User: How does this starting nanobody sit on its target, a DUF86 domain-containing protein?

Target: MSKRGDVEFLRDIQEAIRRIRSYIEDMSYNGFLKDLKTEDAVVRNIEIIGEAVKNLSLDFKEKHDKIEWKKIAGTRDKIIHFYFGVNWDIVWDIIKNRLPVLEEEIQRLIEKEFEGVR

Nanobody: QVQLQESGGGLEQAGDSLRLSCAASGLISNIKASGWFRQAPGKEREFVAYIRNDDGITYYTNSVKGRFTISRDNAKNTVYLQMNSLKPEDTAVYYCARIRGGFWYPTSDNDEYWGQGTQVTVSS

Computed backbone of the complex, before any changes:
């Protein structure tokens, strides 16, 4: 069952993705590695995505189990090591190569589950 | 070991079409998705197209939307990339992938199978 709160969390994911894309627009990986403010902003929005995924109802996530909800929610733990800090290679690959697919997946979920009811 | 082999690359002119094929030498269990990636000289490999195995839903990077189409033929164990309206910026080595463990990030070496690549060159 899709609850009203689920669409709000999906939209939070959408906005976080939009922000990340905006922050890195026209940026090379080397430029990213030198831009501490952009790095912090990107990591913060990755955390927002993970928290939004954790707040999605279990029923909703089970209904749409083709999306890797657990991996997405755990991204912060994957990229951050207590001793060595952030693994920027993994961050960059996610935001350049994986996030566009998630963006489309989230858009299609909103259309399928909520906008079609209107 | 299952191997992926791309074919169909070559030299084309801008505006032309080309179809890439990616055949697998055997079955790979639990394939969640198949995809195409490309790497231009001196650049990082980038996502091009992705097709989800269980429902056939497709995704494309923005620069190829409306021009490229990913498809699969399960009977032939082959994934295709139809590239229409080619542009010089499409010049790259194209790699196919079969993704078993998940797309978001790999958790083991056995989660992704990659081909050796095929060169596509588009002259203006």
């Amino acid at each position: 069952m899709s609850k009203r709160g689920d669409v709000e969390f999906l939209r939070d994911i959408q906005e976080a993705i939009r922000r990340i894309r905006s922050y890195i627009e026209d940026m090379s990986y080397n430029g990213f590695l030198k831009d501490l403010k952009t790095e912090d902003a990107v990591v913060r929005n990755i955390e927002i995505i993970g928290e939004a995924v954790k707040n999605l109802s279990l029923d909703f996530k089970e209904k749409h189990d083709k999306i890797e909800w657990k991996k997405i929610a755990g991204t912060r733990d994957k990229i951050i090591h207590f001793y060595f800090g952030v693994n920027w290679d993994i961050v960059w690959d996610i935001i350049k190569n994986r996030l566009p697919v998630l963006e489309e997946e989230i858009q299609r979920l909103i259309e399928k589950e909520f906008e079609g009811v209107r | 070991q299952v191997q992926l082999q791309e074919s169909g690359g070559g030299l084309e002119q801008a505006g032309d079409s080309l179809r890439l094929s990616c055949a697998a030498s055997g079955l790979i269990s639990n394939i969640k998705a198949s995809g195409w990636f490309r790497q231009a000289p001196g650049k990082e490999r980038e996502f091009v197209a992705y097709i989800r195995n269980d429902d056939g839903i497709t995704y494309y990077t923005n620069s190829v939307k409306g021009r490229f189409t990913i498809s699969r033929d399960n009977a032939k164990n082959t994934v295709y990339l139809q590239m229409n309206s080619l542009k010089p910026e499409d010049t790259a080595v194209y790699y196919c992938a079969r993704i078993r463990g998940g797309f978001w990030y790999p958790t083991s070496d056995n989660d992704e199978y990659w081909g050796q690549g095929t060169q596509v060159t588009v002259s203006s």

Expert: All structures and binding outcomes here are computed, with nothing measured experimentally. Numbering the nanobody sequentially, its CDR3 residues Phe103, Trp104 and Tyr105 lie against a largely helical target surface around Lys71 and Arg98. CDR2 reaches target Lys66, Glu105 and Arg108, while framework Phe47 meets target Asn97 and Val101.

User: Nanobody Ile57 in CDR2 grazes target Arg108, and Asn110 in CDR3 makes no lasting contact. Is Ile57Met+Asn110Asp predicted to be worse at binding?

Expert: No, it is predicted to be far better and becomes the parent. Met57 packs against Arg108, perhaps through its longer, flexible side chain. Asp110 stays unengaged, but neither replacement is isolated.

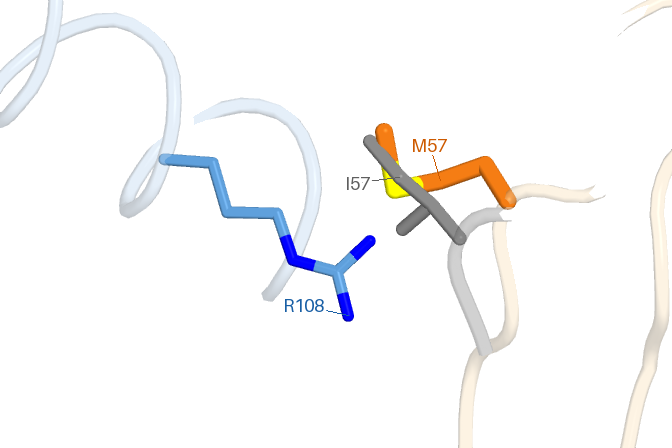
Ile57Met beside Arg108, with the old side chain gray, the new one orange and target residues blue. Throughout, dashed lines are the polar contacts of just the one model drawn; the text counts only contacts that most of the models share.

User: Nanobody Arg52 touches target Lys66 and forms a salt bridge with Glu105. Trp104 nestles among target Lys71, Ile72, Ile94, Arg98, Leu99 and Leu102, hydrogen-bonding to Thr75. Would Arg52Ser+Trp104Thr be expected to raise or lower binding?

Expert: Lower it sharply, most likely. No reliable pose emerges, plausibly because both a charge pair and a large nonpolar surface disappear.

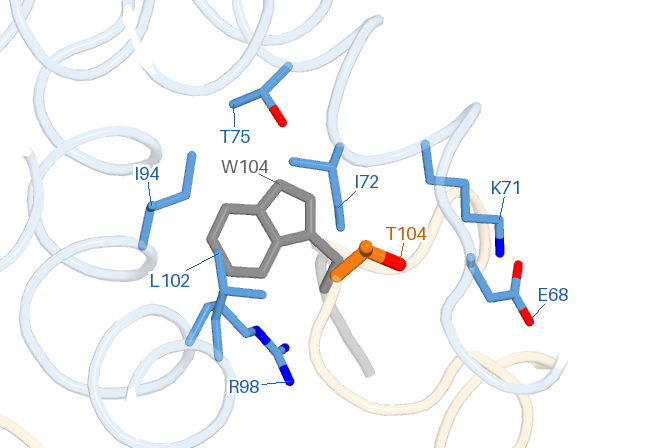
Trp104Thr among target Lys71, Ile72, Ile94 and Leu102.

User: Nanobody Asn53 has no steady partner, and Met57 rests on target Arg108. Which way does predicted affinity move with Asn53Thr+Met57Ile?

Expert: Downward, by prediction. Thr53 finds no partner and Ile57 only brushes Arg108, which again suggests that methionine helps, though Thr53 may share responsibility.

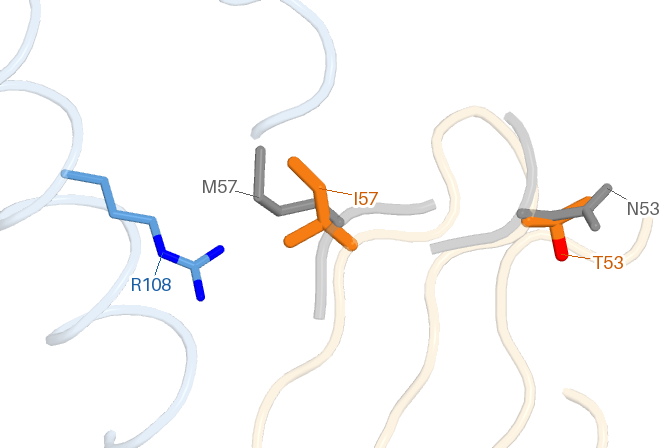
Asn53Thr+Met57Ile with target Arg108.

User: Nanobody Asp54 packs and forms a salt bridge with target Lys66, while Ile99 has no lasting contact. Does Asp54Gln+Ile99Ser improve modelled binding?

Expert: Yes, predicted binding improves, making this the parent. Gln54 keeps the packing without the salt bridge, and Ser99 stays unengaged. Nanobody Trp104 gains packing on target Glu68, while Glu112 loses its salt bridge to target Arg98. These contacts do not readily explain the gain.

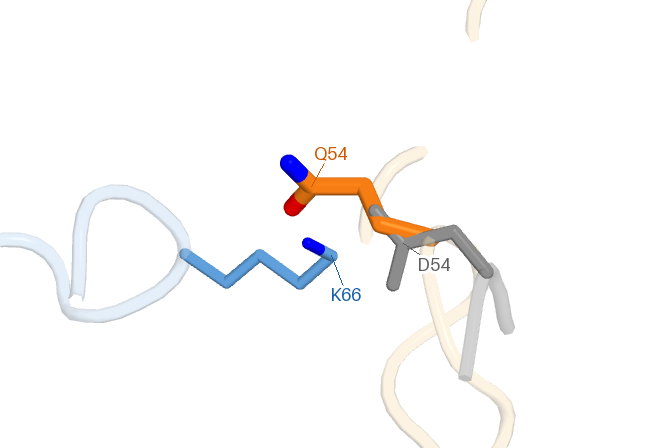
Asp54Gln beside target Lys66.

User: Nanobody Trp104 now packs on target Glu68 as well as its hydrophobic pocket. Is Trp104Leu worse than the parent?

Expert: Yes, far worse in the prediction, with no dependable pose. Leucine is hydrophobic but probably too small, and its side chain cannot hydrogen-bond to target Thr75.

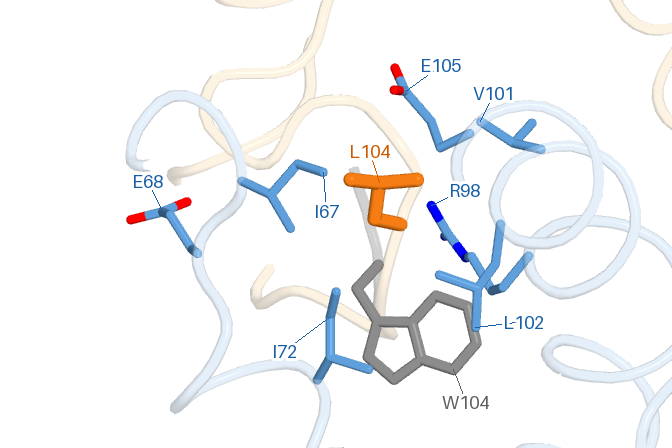
Trp104Leu near target Glu68, Ile72, Arg98 and Leu102.

User: Nanobody Phe103 packs on target Arg98 and Val101, with backbone hydrogen bonds to Glu68 and Arg98. Would Phe103Tyr be expected to raise or lower binding?

Expert: Lower it, most likely. Tyr103 keeps those bonds but trades packing on Arg98 for Glu68, which nanobody Trp104 stops packing against. The added hydroxyl may shift the ring.

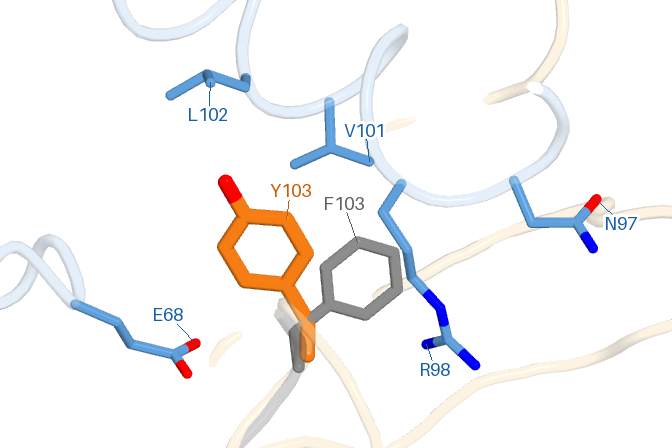
Phe103Tyr with target Glu68, Arg98 and Val101.

User: Nanobody Tyr59 lies across target Val101, Glu104, Glu105 and Arg108, hydrogen-bonding to Glu105, and Phe103 shares Val101. Where does computed affinity go with Tyr59Glu+Phe103Val?

Expert: Steeply downward, as modelled, with no clear pose. Two rings vanish and a negative charge would face the target's glutamates, so either replacement could be responsible.

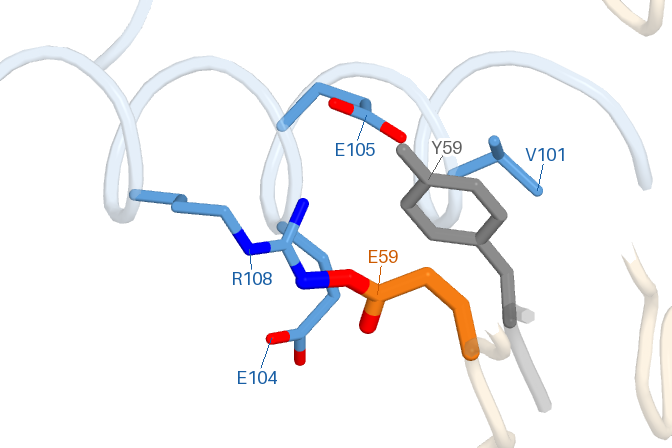
Tyr59Glu near target Val101, Glu104, Glu105 and Arg108.

User: Nanobody Tyr105 packs on target Lys71, Lys78 and Ile94, its backbone bonding to Lys71, while Arg52 pairs with target Glu105. Is Arg52Tyr+Tyr105Ile expected to bind better?

Expert: No, predicted binding is much worse and the pose becomes uncertain. Losing the salt bridge, the ring against the lysines, or both could explain it.

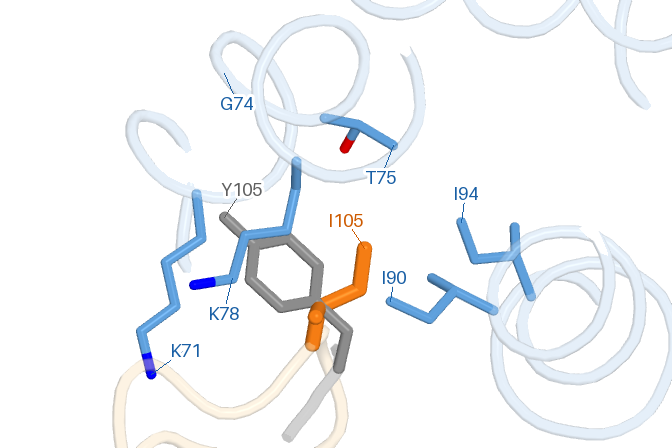
Tyr105Ile near target Lys71, Lys78 and Ile94.

User: Nanobody Asp55 touches target Lys66, and Tyr105 lies against target Lys71 and Lys78. Is Asp55Glu+Tyr105Val worse?

Expert: Yes, it is computed to be far worse, without a trustworthy pose. Valine offers less packing surface than tyrosine, though the longer Glu55 may also matter.

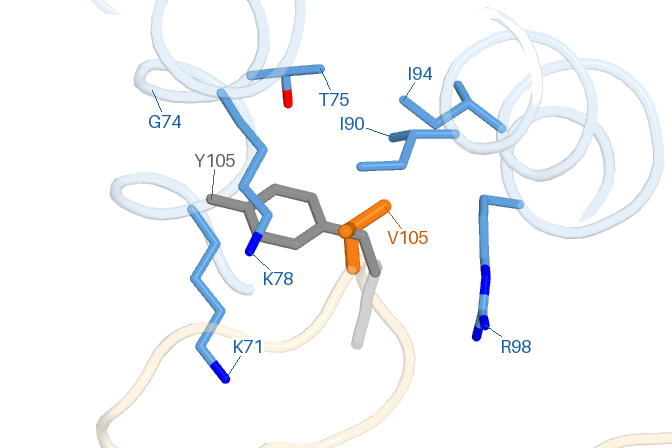
Tyr105Val near target Lys71, Lys78 and Ile94.

User: Nanobody Phe103 covers target Arg98 and Val101, while Thr107 skims target Lys71 and Lys78. Is Phe103Ser+Thr107Tyr predicted to raise or lower binding?

Expert: Lower it greatly, most likely, and no convincing pose remains. Serine would sacrifice nonpolar packing, and Tyr107 might crowd the loop.

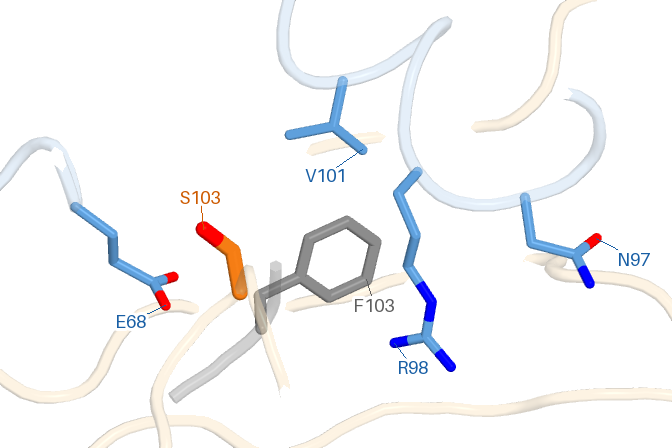
Phe103Ser laid onto the earlier design's pose, near target Arg98 and Val101.

User: Nanobody Tyr105 sits against target Lys71, Lys78 and Ile94. Which way does modelled affinity move with Tyr105Arg alone?

Expert: Far downward in the prediction, with no settled pose. A tyrosine ring can lie along lysine's hydrocarbon stem, whereas arginine probably meets repulsion from the lysines' charges.

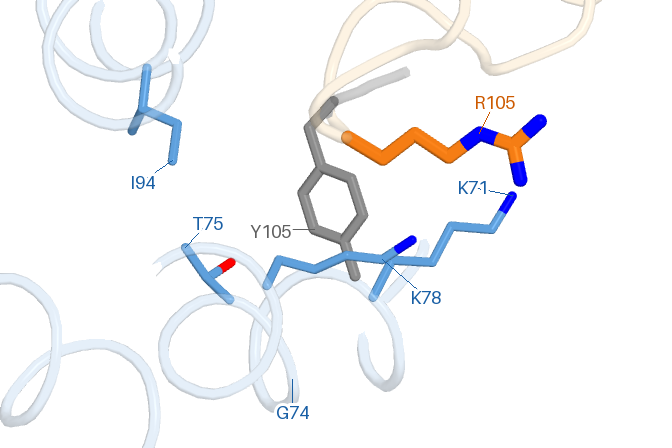
Tyr105Arg near target Lys71, Lys78 and Ile94.

User: Nanobody Phe103 and Trp104 both pack on target Arg98. Is Phe103Arg+Trp104Leu predicted to make it stick better?

Expert: No, expected binding is much worse, with no reliable pose. Trp104Leu does that alone, so little can be inferred about Arg103.

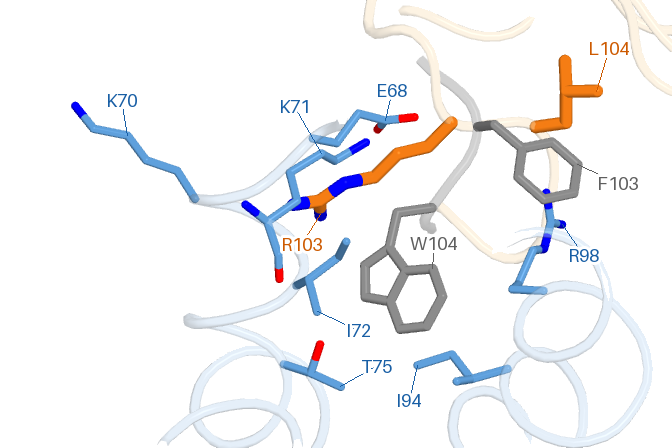
Phe103Arg+Trp104Leu laid onto the earlier design's pose, near target Glu68, Lys71 and Arg98.

User: Nanobody Arg52 pairs with target Glu105, and Tyr105 contacts target Lys71 and Lys78. Is Arg52Lys+Tyr105Gln worse?

Expert: Yes, far worse by prediction, leaving the pose unresolved. Lysine preserves the charge, so the cause may be its shorter reach or glutamine's lack of a ring.

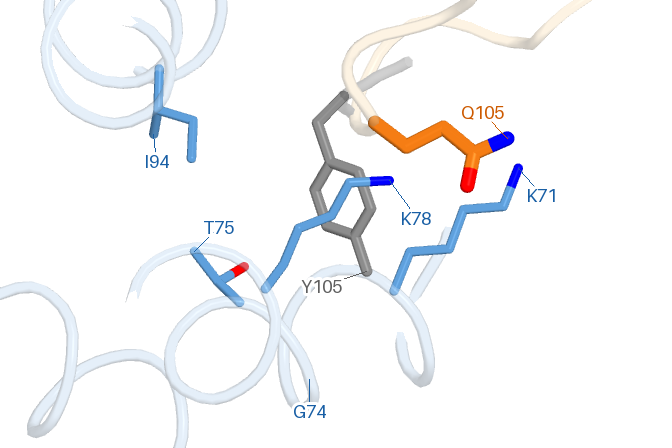
Tyr105Gln near target Lys71, Lys78 and Ile94.

User: In CDR3, Gly101 makes a backbone hydrogen bond to target Lys71, and Pro106 grazes target Lys78, Asp93 and Arg98. Would Gly101Ser+Pro106Lys be expected to raise or lower binding?

Expert: Lower it, most likely. Ser101 keeps the bond, and Lys106 brushes only Lys78. Either replacement could alter the loop's shape.

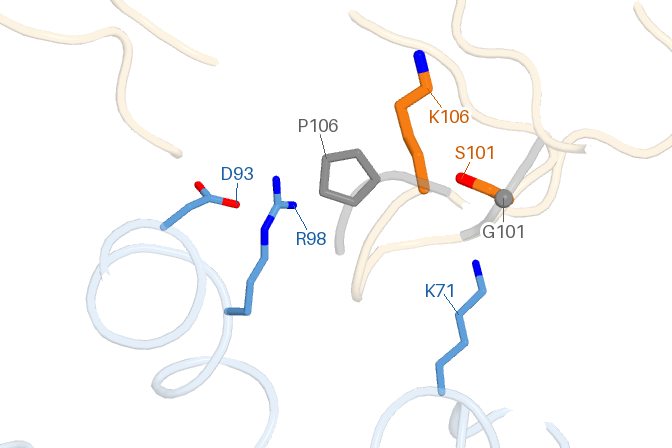
Gly101Ser+Pro106Lys with target Lys71, Asp93 and Arg98.

User: With nanobody Gly101 bonded to target Lys71, where does Gly101Ser alone move predicted affinity?

Expert: Upward, as computed, and this becomes the parent. The contact is unchanged, so any explanation, such as a steadier loop, is speculative. The previous loss now points to Pro106Lys, which removes a rigid residue and adds positive charge near target Lys78.

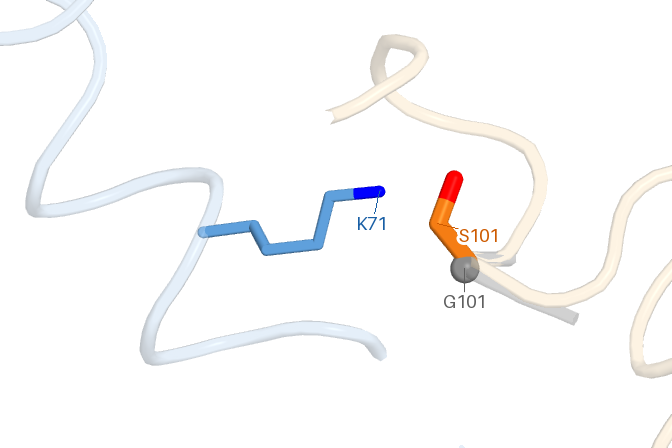
Gly101Ser beside target Lys71.

User: Nanobody Phe103 packs on target Arg98 and Val101, and Tyr105 on target Lys71 and Lys78. Does Phe103Trp+Tyr105Val improve computed binding?

Expert: No, predicted binding is worse. Trp103 keeps phenylalanine's contacts and adds a hydrogen bond to the backbone of target Asn97. Val105 keeps its backbone bond but packs on target Ile90 and Ile94, and leaving the lysines may be the cost. A pose survives, unlike with Asp55Glu+Tyr105Val, though both the accompanying replacement and the parent differ.

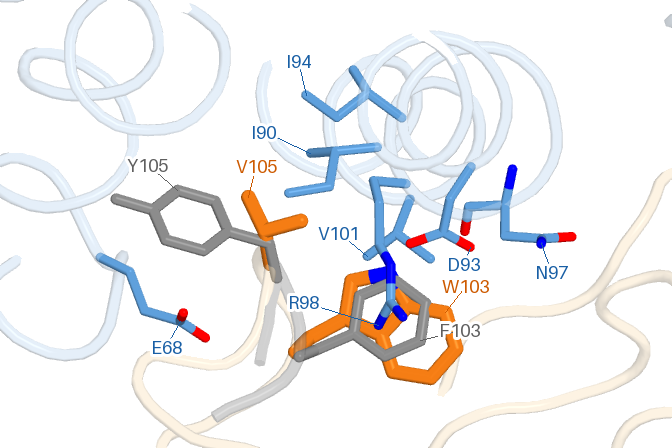
Phe103Trp+Tyr105Val with target Ile90, Ile94, Asn97 and Arg98.

User: Nanobody Tyr105 still packs on both target lysines and bonds to Lys71 through its backbone. Is Tyr105Ser worse?

Expert: Yes, much worse in the prediction. Ser105 merely grazes target Arg98, and framework Glu44 loses its hydrogen bond to the backbone of target Tyr29. A hydroxyl apparently cannot stand in for the ring.

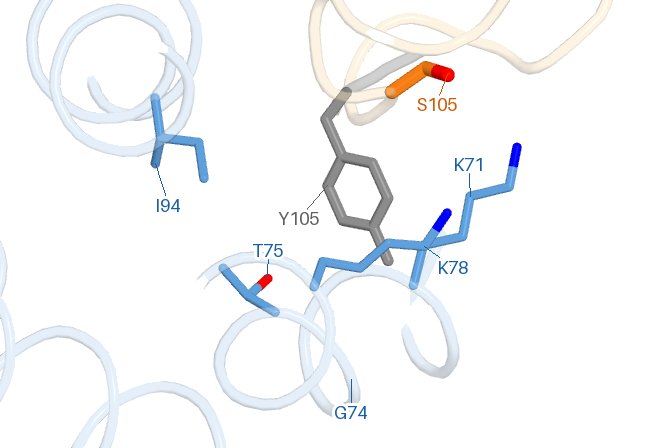
Tyr105Ser near target Lys71, Lys78 and Ile94.

User: Nanobody Phe103 bonds through its backbone to target Glu68 and Arg98 and packs on Arg98 and Val101. Is Phe103Pro predicted to raise or lower binding?

Expert: Lower it markedly, most likely. Pro103 retains only the Arg98 bond, probably because proline lacks both a backbone NH and an aromatic ring. Nanobody Trp104 gains a hydrogen bond to the backbone of target Lys71, and Glu44 swaps its bond to target Tyr29 for packing.

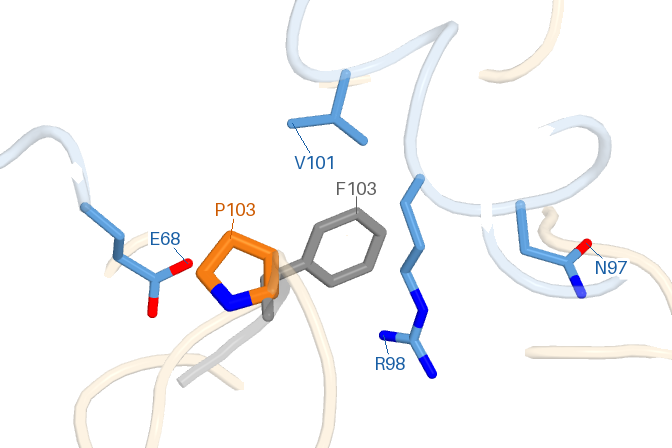
Phe103Pro near target Glu68, Arg98 and Val101.

User: Which design comes out best overall?

Expert: The one carrying Asp54Gln+Ile57Met+Ile99Ser+Gly101Ser+Asn110Asp, predicted to bind far better than the start, with a confidently modelled interface.

Final nanobody: QVQLQESGGGLEQAGDSLRLSCAASGLISNIKASGWFRQAPGKEREFVAYIRNQDGMTYYTNSVKGRFTISRDNAKNTVYLQMNSLKPEDTAVYYCARSRSGFWYPTSDDDEYWGQGTQVTVSS

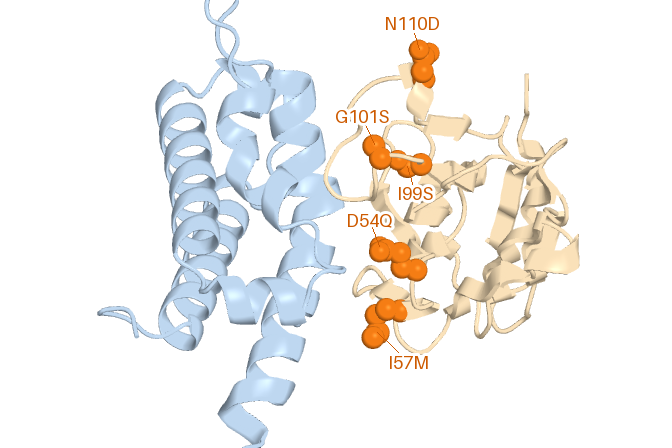
The final complex, with the target pale blue, the nanobody pale orange and side chains that differ from the start as orange spheres.

User: What does this target want from a binder?

Expert: The predictions favor three adjacent aromatics in CDR3: Phe103 against target Arg98 and Val101, Trp104 in the pocket around target Ile72, Ile94 and Leu102, and Tyr105 along target Lys71 and Lys78. Serine at nanobody position 101 and proline at 106 suit the surrounding loop.

In CDR2 they favor Met57 against target Arg108, Arg52 paired with target Glu105, and Tyr59 across the same helix, although these positions change only in combinations. Nanobody position 54 appears not to need a negative charge. Framework Glu44, Phe47 and Lys65 also make contacts but are never varied.

The predictions argue against shrinking the CDR3 aromatics, putting tyrosine or proline at nanobody position 103, or placing positive charge at 105 or 106, near the target's lysines.